The target was required for excision 1-B domain-containing protein from Osmerus, possibly a single domain of it.

Target sequence: MVPTDFKALVQRFYVLQTERVEAYRLFEEGYEAYLRTGPHYDFDHYRQLVHEITLAFCGMSNEVLEIKQRLQREHARPDLAEHVDKLQEKEKQKLELTARLQLARQRAQDHPEDLSCEEQIQHIRQEIIRNRGVLSDIMQDFKYDSEESE

Starting minibinder sequence: DEERRFRRAIRLAFRNAILYLLAKPYIAMRSGEPISDDDFEEIIDEVEEFLEEEAEDEDEDDDEDDDELIASLFDLIERAIARRDRRRRRRR

Here is the predicted structure of the unmutated complex.
């Protein structure tokens, strides 16, 4: 449910970003549990986890896009809508990095003799840290701009 | 040898399943405009076809190709979304 009044829209946007962070944490915990089922990986359970996470991410993304549209059309704030666009581009990057990390981690567990796996994992984790920093900067800019017009 | 081939086959199956299931949230995170259910399913069909083609090329060593495969998958999704957006503008 996406509210119409400006202050409530901004608060809902913040709540959605918190829910995204929590969804990624739960996804990571479930993936780690999946890895522990190796070498007889419980793929059916993992498939259900990904399905549930997919529904959550799709729901959150749809609400974020609706918030963007209301900020733009109903509140004449294309500047805030632009921040939302930047956020969504970096959230797409985060999903890509998450997939790369999951593939690299499973490969590392299946091939403990291959030392390049650990180097790849470290590289991806560094990219995730940089992505997290950019997301934080975007949220800071959004907050500053949304409070300026009060 | 036989065990190595078995482990490789298991890994490839999980890779494709992970990529397929993660493609759905990626489509949902598009900037701009909401995607219709019909367009969403059309893009998913393209993803499934792409993953089937990649499975036919199983000769490759798997670690060099994962990053390229992921980049190719997401690029295919972005192009499919752009194609859909152009069709929507023409209907106006």
């Amino acid at each position: 449910m996406v509210p119409t009044d400006f202050k409530a829209l901004v608060q809902r946007f913040y709540v959605l970003q918190t829910e995204r962070v929590e969804a990624y944490r739960l996804f990571e915990e479930g993936y780690e549990a999946y890895l522990r089922t190796g070498p007889h990986y419980d793929f059916d359970h993992y498939r259900q986890l990904v399905h549930e996470i997919t529904l959550a991410f799709c729901g959150m993304s749809n609400e974020v896009l609706e918030i963007k549209q209301r900020l733009q059309r109903e509140h004449a704030r294309p500047d805030l809508a632009e921040h939302v666009d930047k956020l969504q581009e970096k959230e797409k990057q985060k999903l890509e990095l998450t997939a790369r990390l999951q593939l690299a981690r499973q490969r590392a567990q299946d091939h403990p003799e291959d030392l390049s796996c650990e180097e790849q994992i470290q590289h991806i984790r560094q990219e995730i840290i940089r992505n997290r920093g950019v997301l934080s900067d975007i949220m800071q800019d959004f907050k500053y701009d949304s409070e300026e017009s009060e | 040898d036989e065990e190595r081939r078995f482990r490789r086959a298991i890994r490839l199956a999980f890779r494709n399943a992970i990529l397929y299931l993660l493609a759905k949230p990626y489509i949902a995170m598009r900037s701009g405009e909401p995607i219709s259910d019909d367009d969403f399913e059309e893009i998913i069909d393209e993803v499934e076809e792409f993953l089937e083609e990649e499975a036919e090329d199983e000769d490759e060593d798997d670690d060099e190709d994962d990053d390229e495969l992921i980049a190719s998958l997401f690029d295919l999704i972005e192009r499919a979304i752009a194609r859909r957006d152009r069709r929507r503008r023409r209907r106006r």

All structures and outcomes here were predicted by computation, and none was measured.

## Round 1: position 22

Tyrosine in place of the binder's Leu22 was predicted to make it far less potent at binding than the parent. The leucine, on the first helix, had rested against the target's Phe27 and Ala99. The variant could not be placed reliably, perhaps because the larger ring did not fit there.

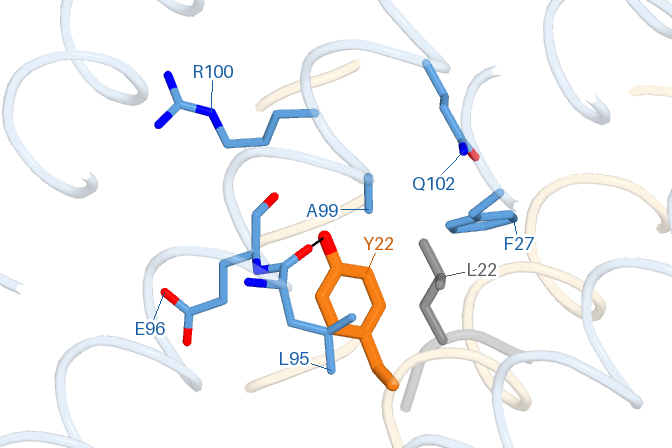
Tyrosine (orange) in place of the binder's Leu22 (gray), with target residues including Phe27 and Ala99 in blue. Throughout, dashed lines are the polar contacts of just the one model drawn; the discussion ignores those that don't recur across predictions.

## Round 2: position 18

With leucine in place of Ile18, predicted affinity rose, and this variant became the parent. The first-helix side chain kept the target's Leu103 and traded Tyr46 for Ala99, while the binder's Phe14 gained the target's Tyr31, Tyr46 and Leu103. Moving the side chain's branch away from the backbone may have let both residues settle better.

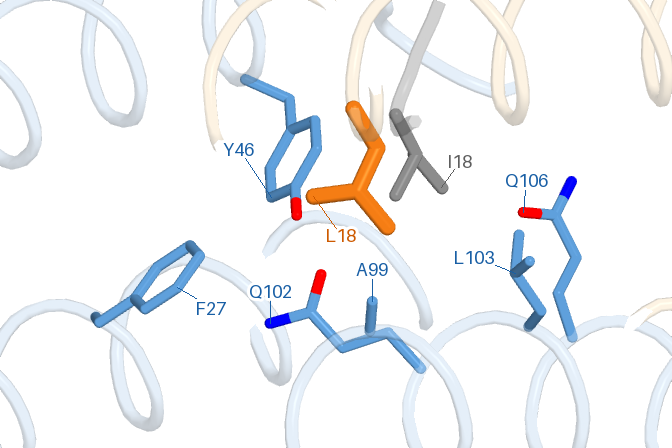
Leucine in place of Ile18, near the target's Tyr46, Ala99 and Leu103.

## Round 3: position 26

The variant with leucine in place of Tyr26 had far lower computed affinity than the parent. The tyrosine, on the first helix, had lain against the target's Lys92. Leucine kept that contact and added Leu95, so the contacts did not explain the loss.

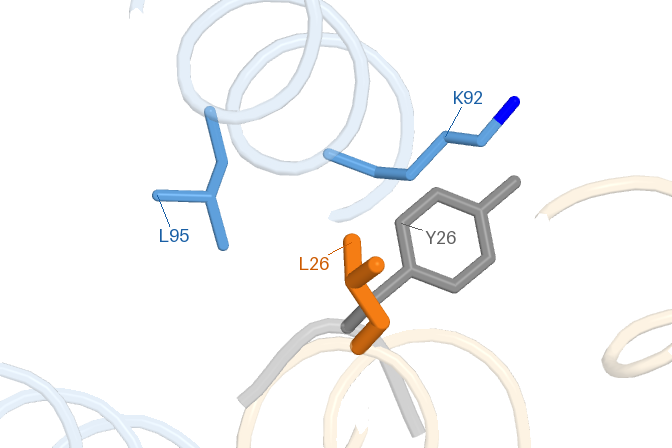
Leucine in place of Tyr26, beside the target's Lys92 and Leu95.

## Round 4: position 26

Modelled binding worsened with arginine in place of Tyr26. Arginine still met the target's Lys92 but brought a positive charge close to it. Repulsion may have contributed, although the neutral leucine's poor showing suggested that the aromatic ring itself mattered.

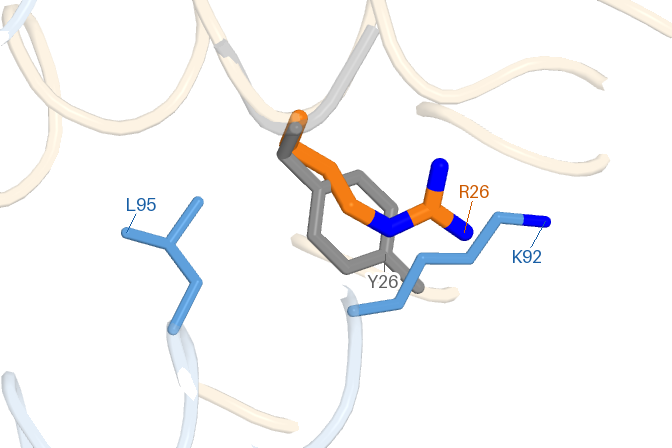
Arginine in place of Tyr26, beside the target's Lys92 and Leu95.

## Round 5: positions 11, 64 and 74

Methionine in place of Arg11, valine in place of Glu64 and histidine in place of Phe74 were together predicted to leave the binder far weaker. Arg11 had only grazed the target, while on the third helix Glu64 had met the target's Arg107 and Phe74 its Glu96. No dependable complex emerged, and no single substitution could be blamed.

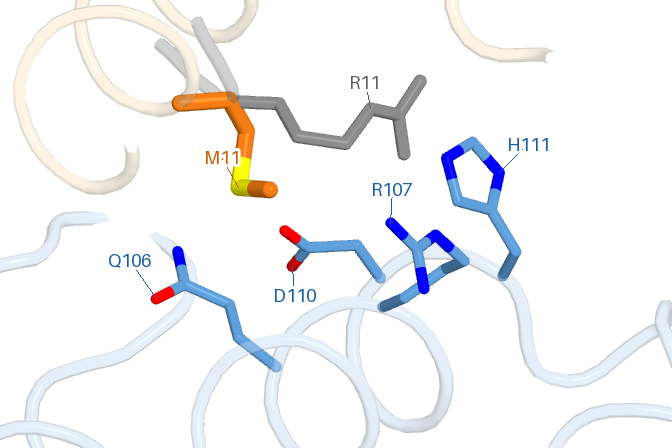
Methionine in place of Arg11, near the target's Arg107, Asp110 and His111.

## Round 6: positions 33 and 67

With tyrosine in place of Glu33 and tryptophan in place of Asp67, expected affinity fell steeply. Glu33, in a loop, had formed a salt bridge with the target's Arg73. Asp67, on the third helix, had formed one with the target's Arg100 and hydrogen-bonded to its Gln120. Neutral rings cannot replace such charge pairs, which may be why the binding position became uncertain.

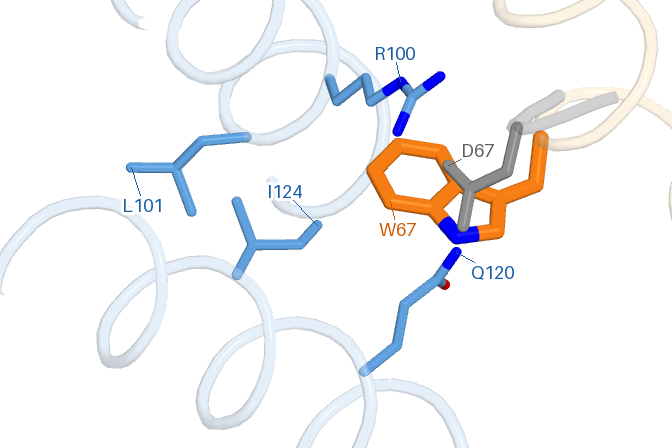
Tryptophan in place of Asp67, near the target's Arg100 and Gln120.

## Round 7: position 14

The variant with asparagine in place of Phe14 fell far below the parent in predicted affinity. The first-helix ring had nestled among the target's Tyr31, Tyr34, Phe43, Tyr46, Leu103 and Gln106. A small polar amide probably could not fill this largely aromatic pocket, and the variant had no convincing placement.

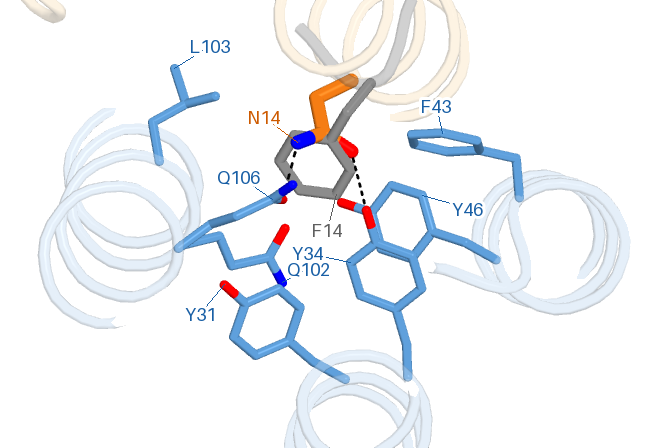
Asparagine in place of Phe14, among the target's Tyr31, Tyr34, Phe43 and Tyr46.

## Round 8: position 25

Computed binding worsened greatly with alanine in place of Pro25. The proline, within the first helix, had fitted against the target's Thr54, Phe57, Cys58 and Leu95, whereas alanine only brushed Phe57, Cys58 and Leu95. The ring probably supplied nonpolar bulk and may also have shaped the helix.

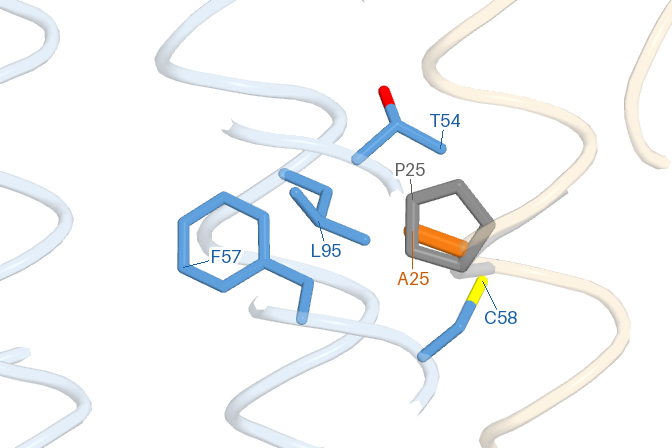
Alanine in place of Pro25, facing the target's Thr54, Phe57, Cys58 and Leu95.

## Round 9: positions 17 and 28

Threonine in place of Ala17 and isoleucine in place of Ala28 were predicted to make the binder more potent, and both were carried forward. Thr17 pressed against the target's Arg47, which alanine had only skimmed, and Ile28 extended from the target's Cys58 to Ser61. The larger side chains plausibly filled gaps along the first helix, though neither was tested alone.

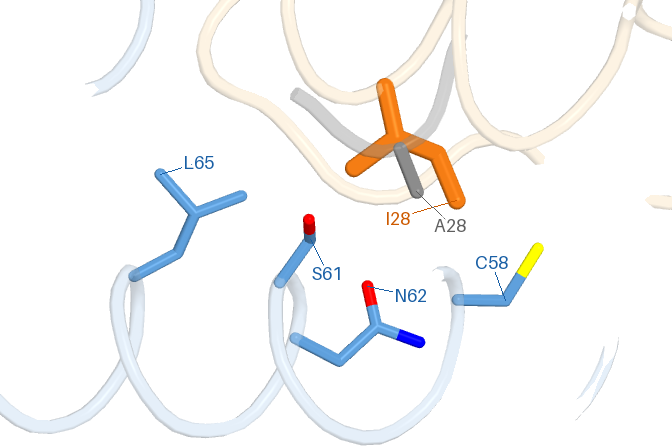
Isoleucine in place of Ala28, near the target's Cys58 and Ser61.

## Round 10: positions 1, 11 and 30

With glycine in place of Asp1, phenylalanine in place of Arg11 and serine in place of Arg30, modelled affinity rose, giving a new parent. Position 1 made no lasting contact either way. Position 11, on the first helix, gave up a salt bridge to the target's Asp110 and contacts with Arg107 and His111, but kept Gln106 and gained Leu103. Ser30 hydrogen-bonded to the target's Lys92, where arginine had merely leaned. This round alone could not divide the credit.

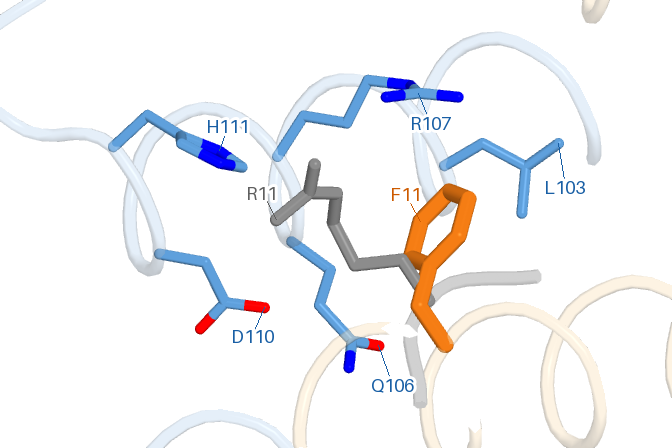
Phenylalanine in place of Arg11, near the target's Leu103, Gln106 and Asp110.

## Round 11: position 11

The variant with arginine in place of Phe11 had lower predicted affinity than the parent. The ring's contacts with the target's Leu103 and Gln106 vanished, and arginine found no stable partner. This reversal isolated a contribution from Phe11, probably its covering of nonpolar surface.

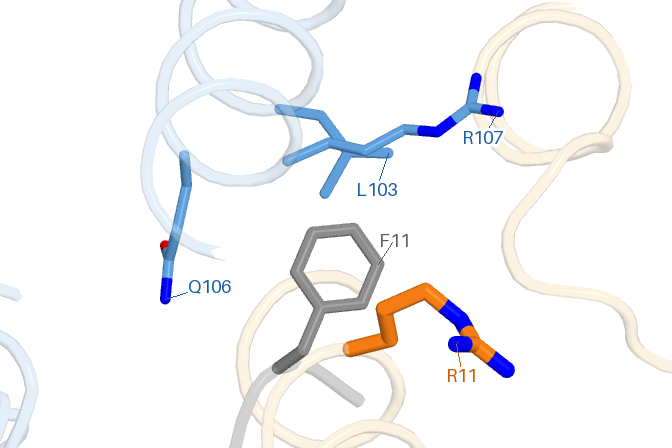
Arginine in place of Phe11, near the target's Leu103, Gln106 and Arg107.

## Round 12: positions 11, 22 and 30

Expected binding worsened sharply with tyrosine in place of Phe11, glycine in place of Leu22 and valine in place of Ser30. Glycine removed a side chain that had touched the target's Thr54 and Ala99, valine could not hydrogen-bond to its Lys92, and tyrosine added a hydroxyl to the ring beside its Leu103. The complex could not be modelled with confidence, and the effects were inseparable.

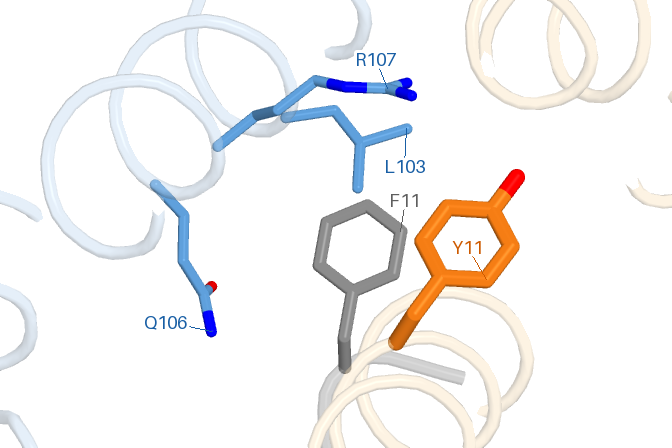
Tyrosine in place of Phe11, near the target's Leu103 and Gln106.

## Round 13: positions 7 and 21

Asparagine in place of Arg7 and isoleucine in place of Leu21 were predicted to make the binder less potent. Both sat on the first helix. Asn7 lost arginine's contact with the target's oppositely charged Asp110, while Ile21 kept the target's Val50 and Thr54 but missed His51. Either loss could have been responsible.

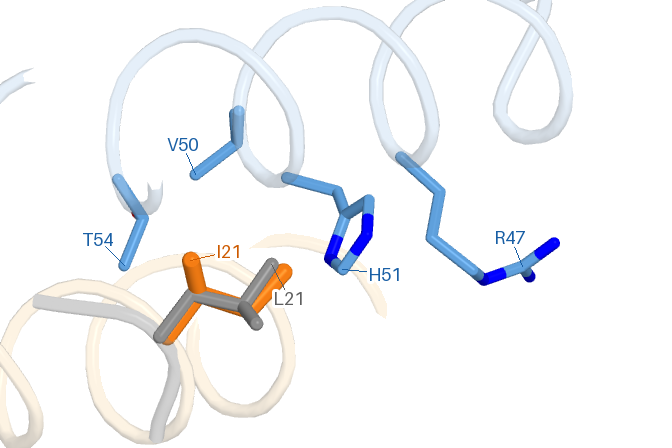
Isoleucine in place of Leu21, facing the target's Val50, His51 and Thr54.

## Round 14: position 21

With methionine in place of Leu21, computed affinity stayed about level, and the parent was retained. Methionine kept the target's Val50 and His51 but lost Thr54. The binder's Thr17 gained contacts while its Phe11 and Phe14 shed some, so the shifts may have cancelled out.

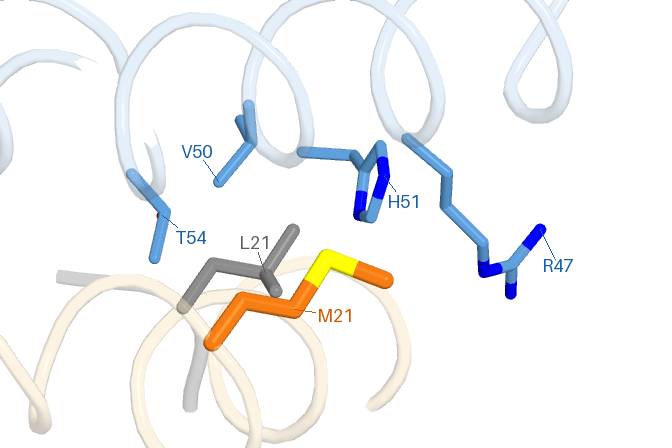
Methionine in place of Leu21, facing the target's Val50, His51 and Thr54.

## Round 15: positions 15 and 74

The variant with phenylalanine in place of Arg15 and histidine in place of Phe74 had far lower predicted affinity. Arg15 had lain against the target's Leu103, and Phe74 against its Glu96. The variant's position on the target was unresolved. His74 had also featured in round 5, which made it a suspect, but it was never tried alone.

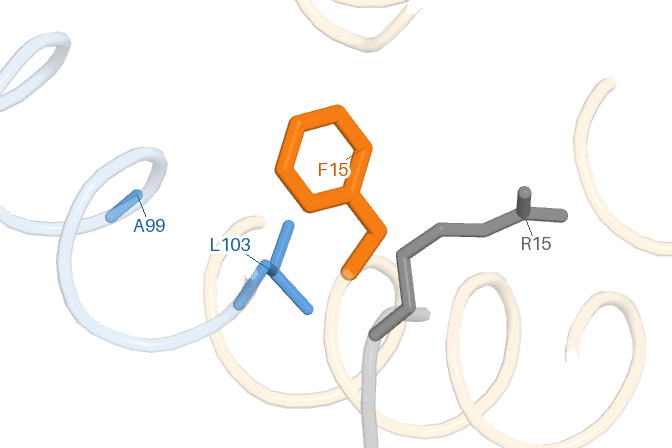
Phenylalanine in place of Arg15, near the target's Ala99 and Leu103.

## Round 16: position 26

Modelled binding worsened greatly with arginine in place of Tyr26 in the current parent. Here the tyrosine had covered both Lys92 and Leu95 of the target, and the variant gave no trustworthy complex. As in round 4, losing the ring and introducing a like charge were plausible causes.

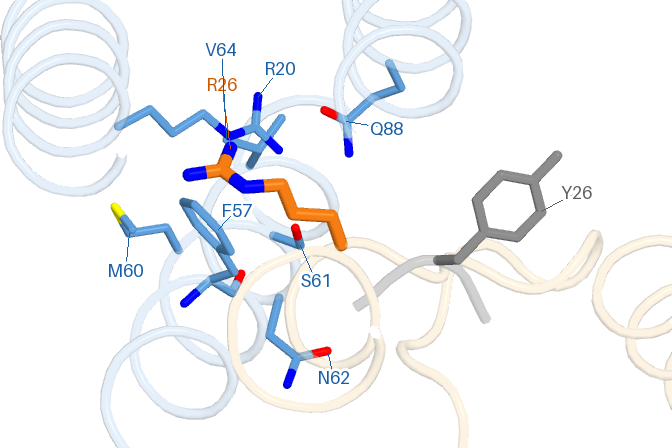
Arginine in place of Tyr26, with the variant laid onto the earlier design's pose and the target's Phe57, Ser61 and Gln88 among the residues drawn.

## Round 17: positions 70 and 71

Phenylalanine in place of Ile70 and glycine in place of Ala71 were predicted to leave the binder much less potent. On the third helix, Phe70 kept the target's Ala99, Arg100 and Leu103 but lost Glu96, which Ala71 had also lightly touched. The bulkier ring may have disturbed the fit, or glycine may have loosened the helix.

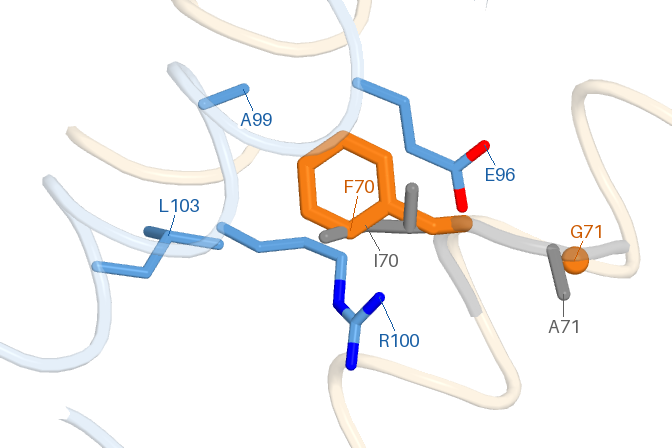
Phenylalanine in place of Ile70 and glycine in place of Ala71, near the target's Glu96, Ala99, Arg100 and Leu103.

## Round 18: positions 11, 26 and 63

With arginine in place of Phe11, arginine in place of Tyr26 and glutamate in place of Asp63, expected affinity dropped. Arg11 lost the target's Leu103, and Arg26 lost its Leu95 while bringing like charge near its Lys92. Glu63 only grazed the target's Arg107, which aspartate had contacted firmly. Each arginine had been unfavorable alone, so the glutamate's effect remained unclear.

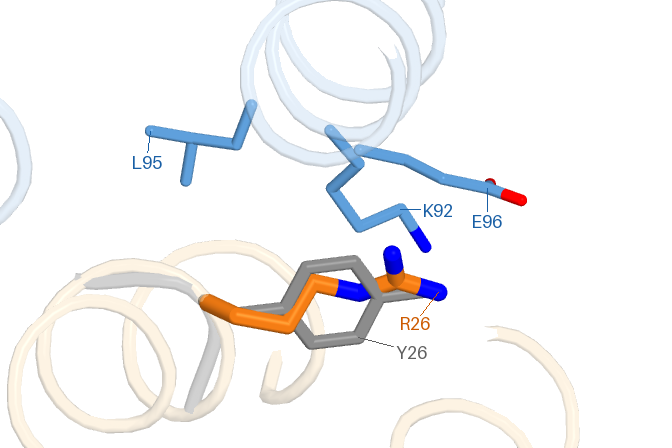
Arginine in place of Tyr26, near the target's Lys92, Leu95 and Glu96.

## What the predictions favored

The best design came from round 10 and carried Gly1, Phe11, Thr17, Leu18, Ile28 and Ser30. It was predicted to bind far better than the starting design, with a confidently modelled interface.

Final sequence: GEERRFRRAIFLAFRNTLLYLLAKPYIIMSSGEPISDDDFEEIIDEVEEFLEEEAEDEDEDDDEDDDELIASLFDLIERAIARRDRRRRRRR

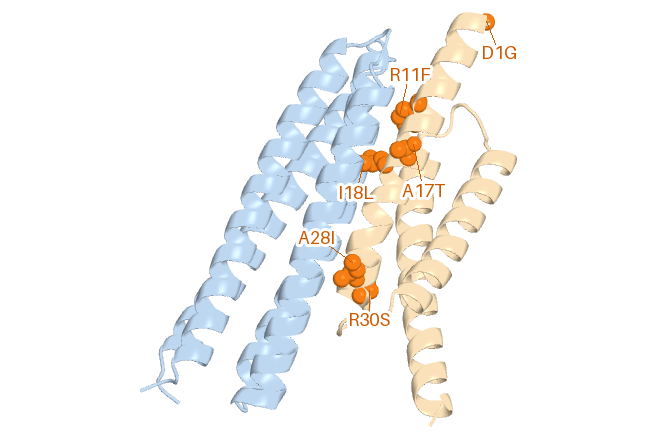
The final complex, with the target pale blue, the binder pale orange and side chains differing from the start as orange spheres.

The predictions favored a largely nonpolar face on the binder's first helix. It needed Phe14 in the target's pocket of Tyr31, Tyr34 and Tyr46, with Phe11 and Leu18 around the target's Leu103. Further along, the preferences were leucine or methionine at 21, leucine at 22, proline at 25 against the target's Phe57 and Cys58, and tyrosine at 26 over its Lys92 and Leu95. Thr17 and Ile28 were favored as a pair.

On less direct evidence, the predictions also favored keeping the third helix's Ile70 and Phe74 near the target's Glu96, and complementing the target's charges: Asp67 with its Arg100, Asp66 with its Arg107, Glu78 with its Lys92 and Arg7 with its Asp110.

The substitutions to avoid were a small polar residue at 14, tyrosine at 22, alanine at 25, leucine or arginine at 26 and, in the final setting, arginine at 11.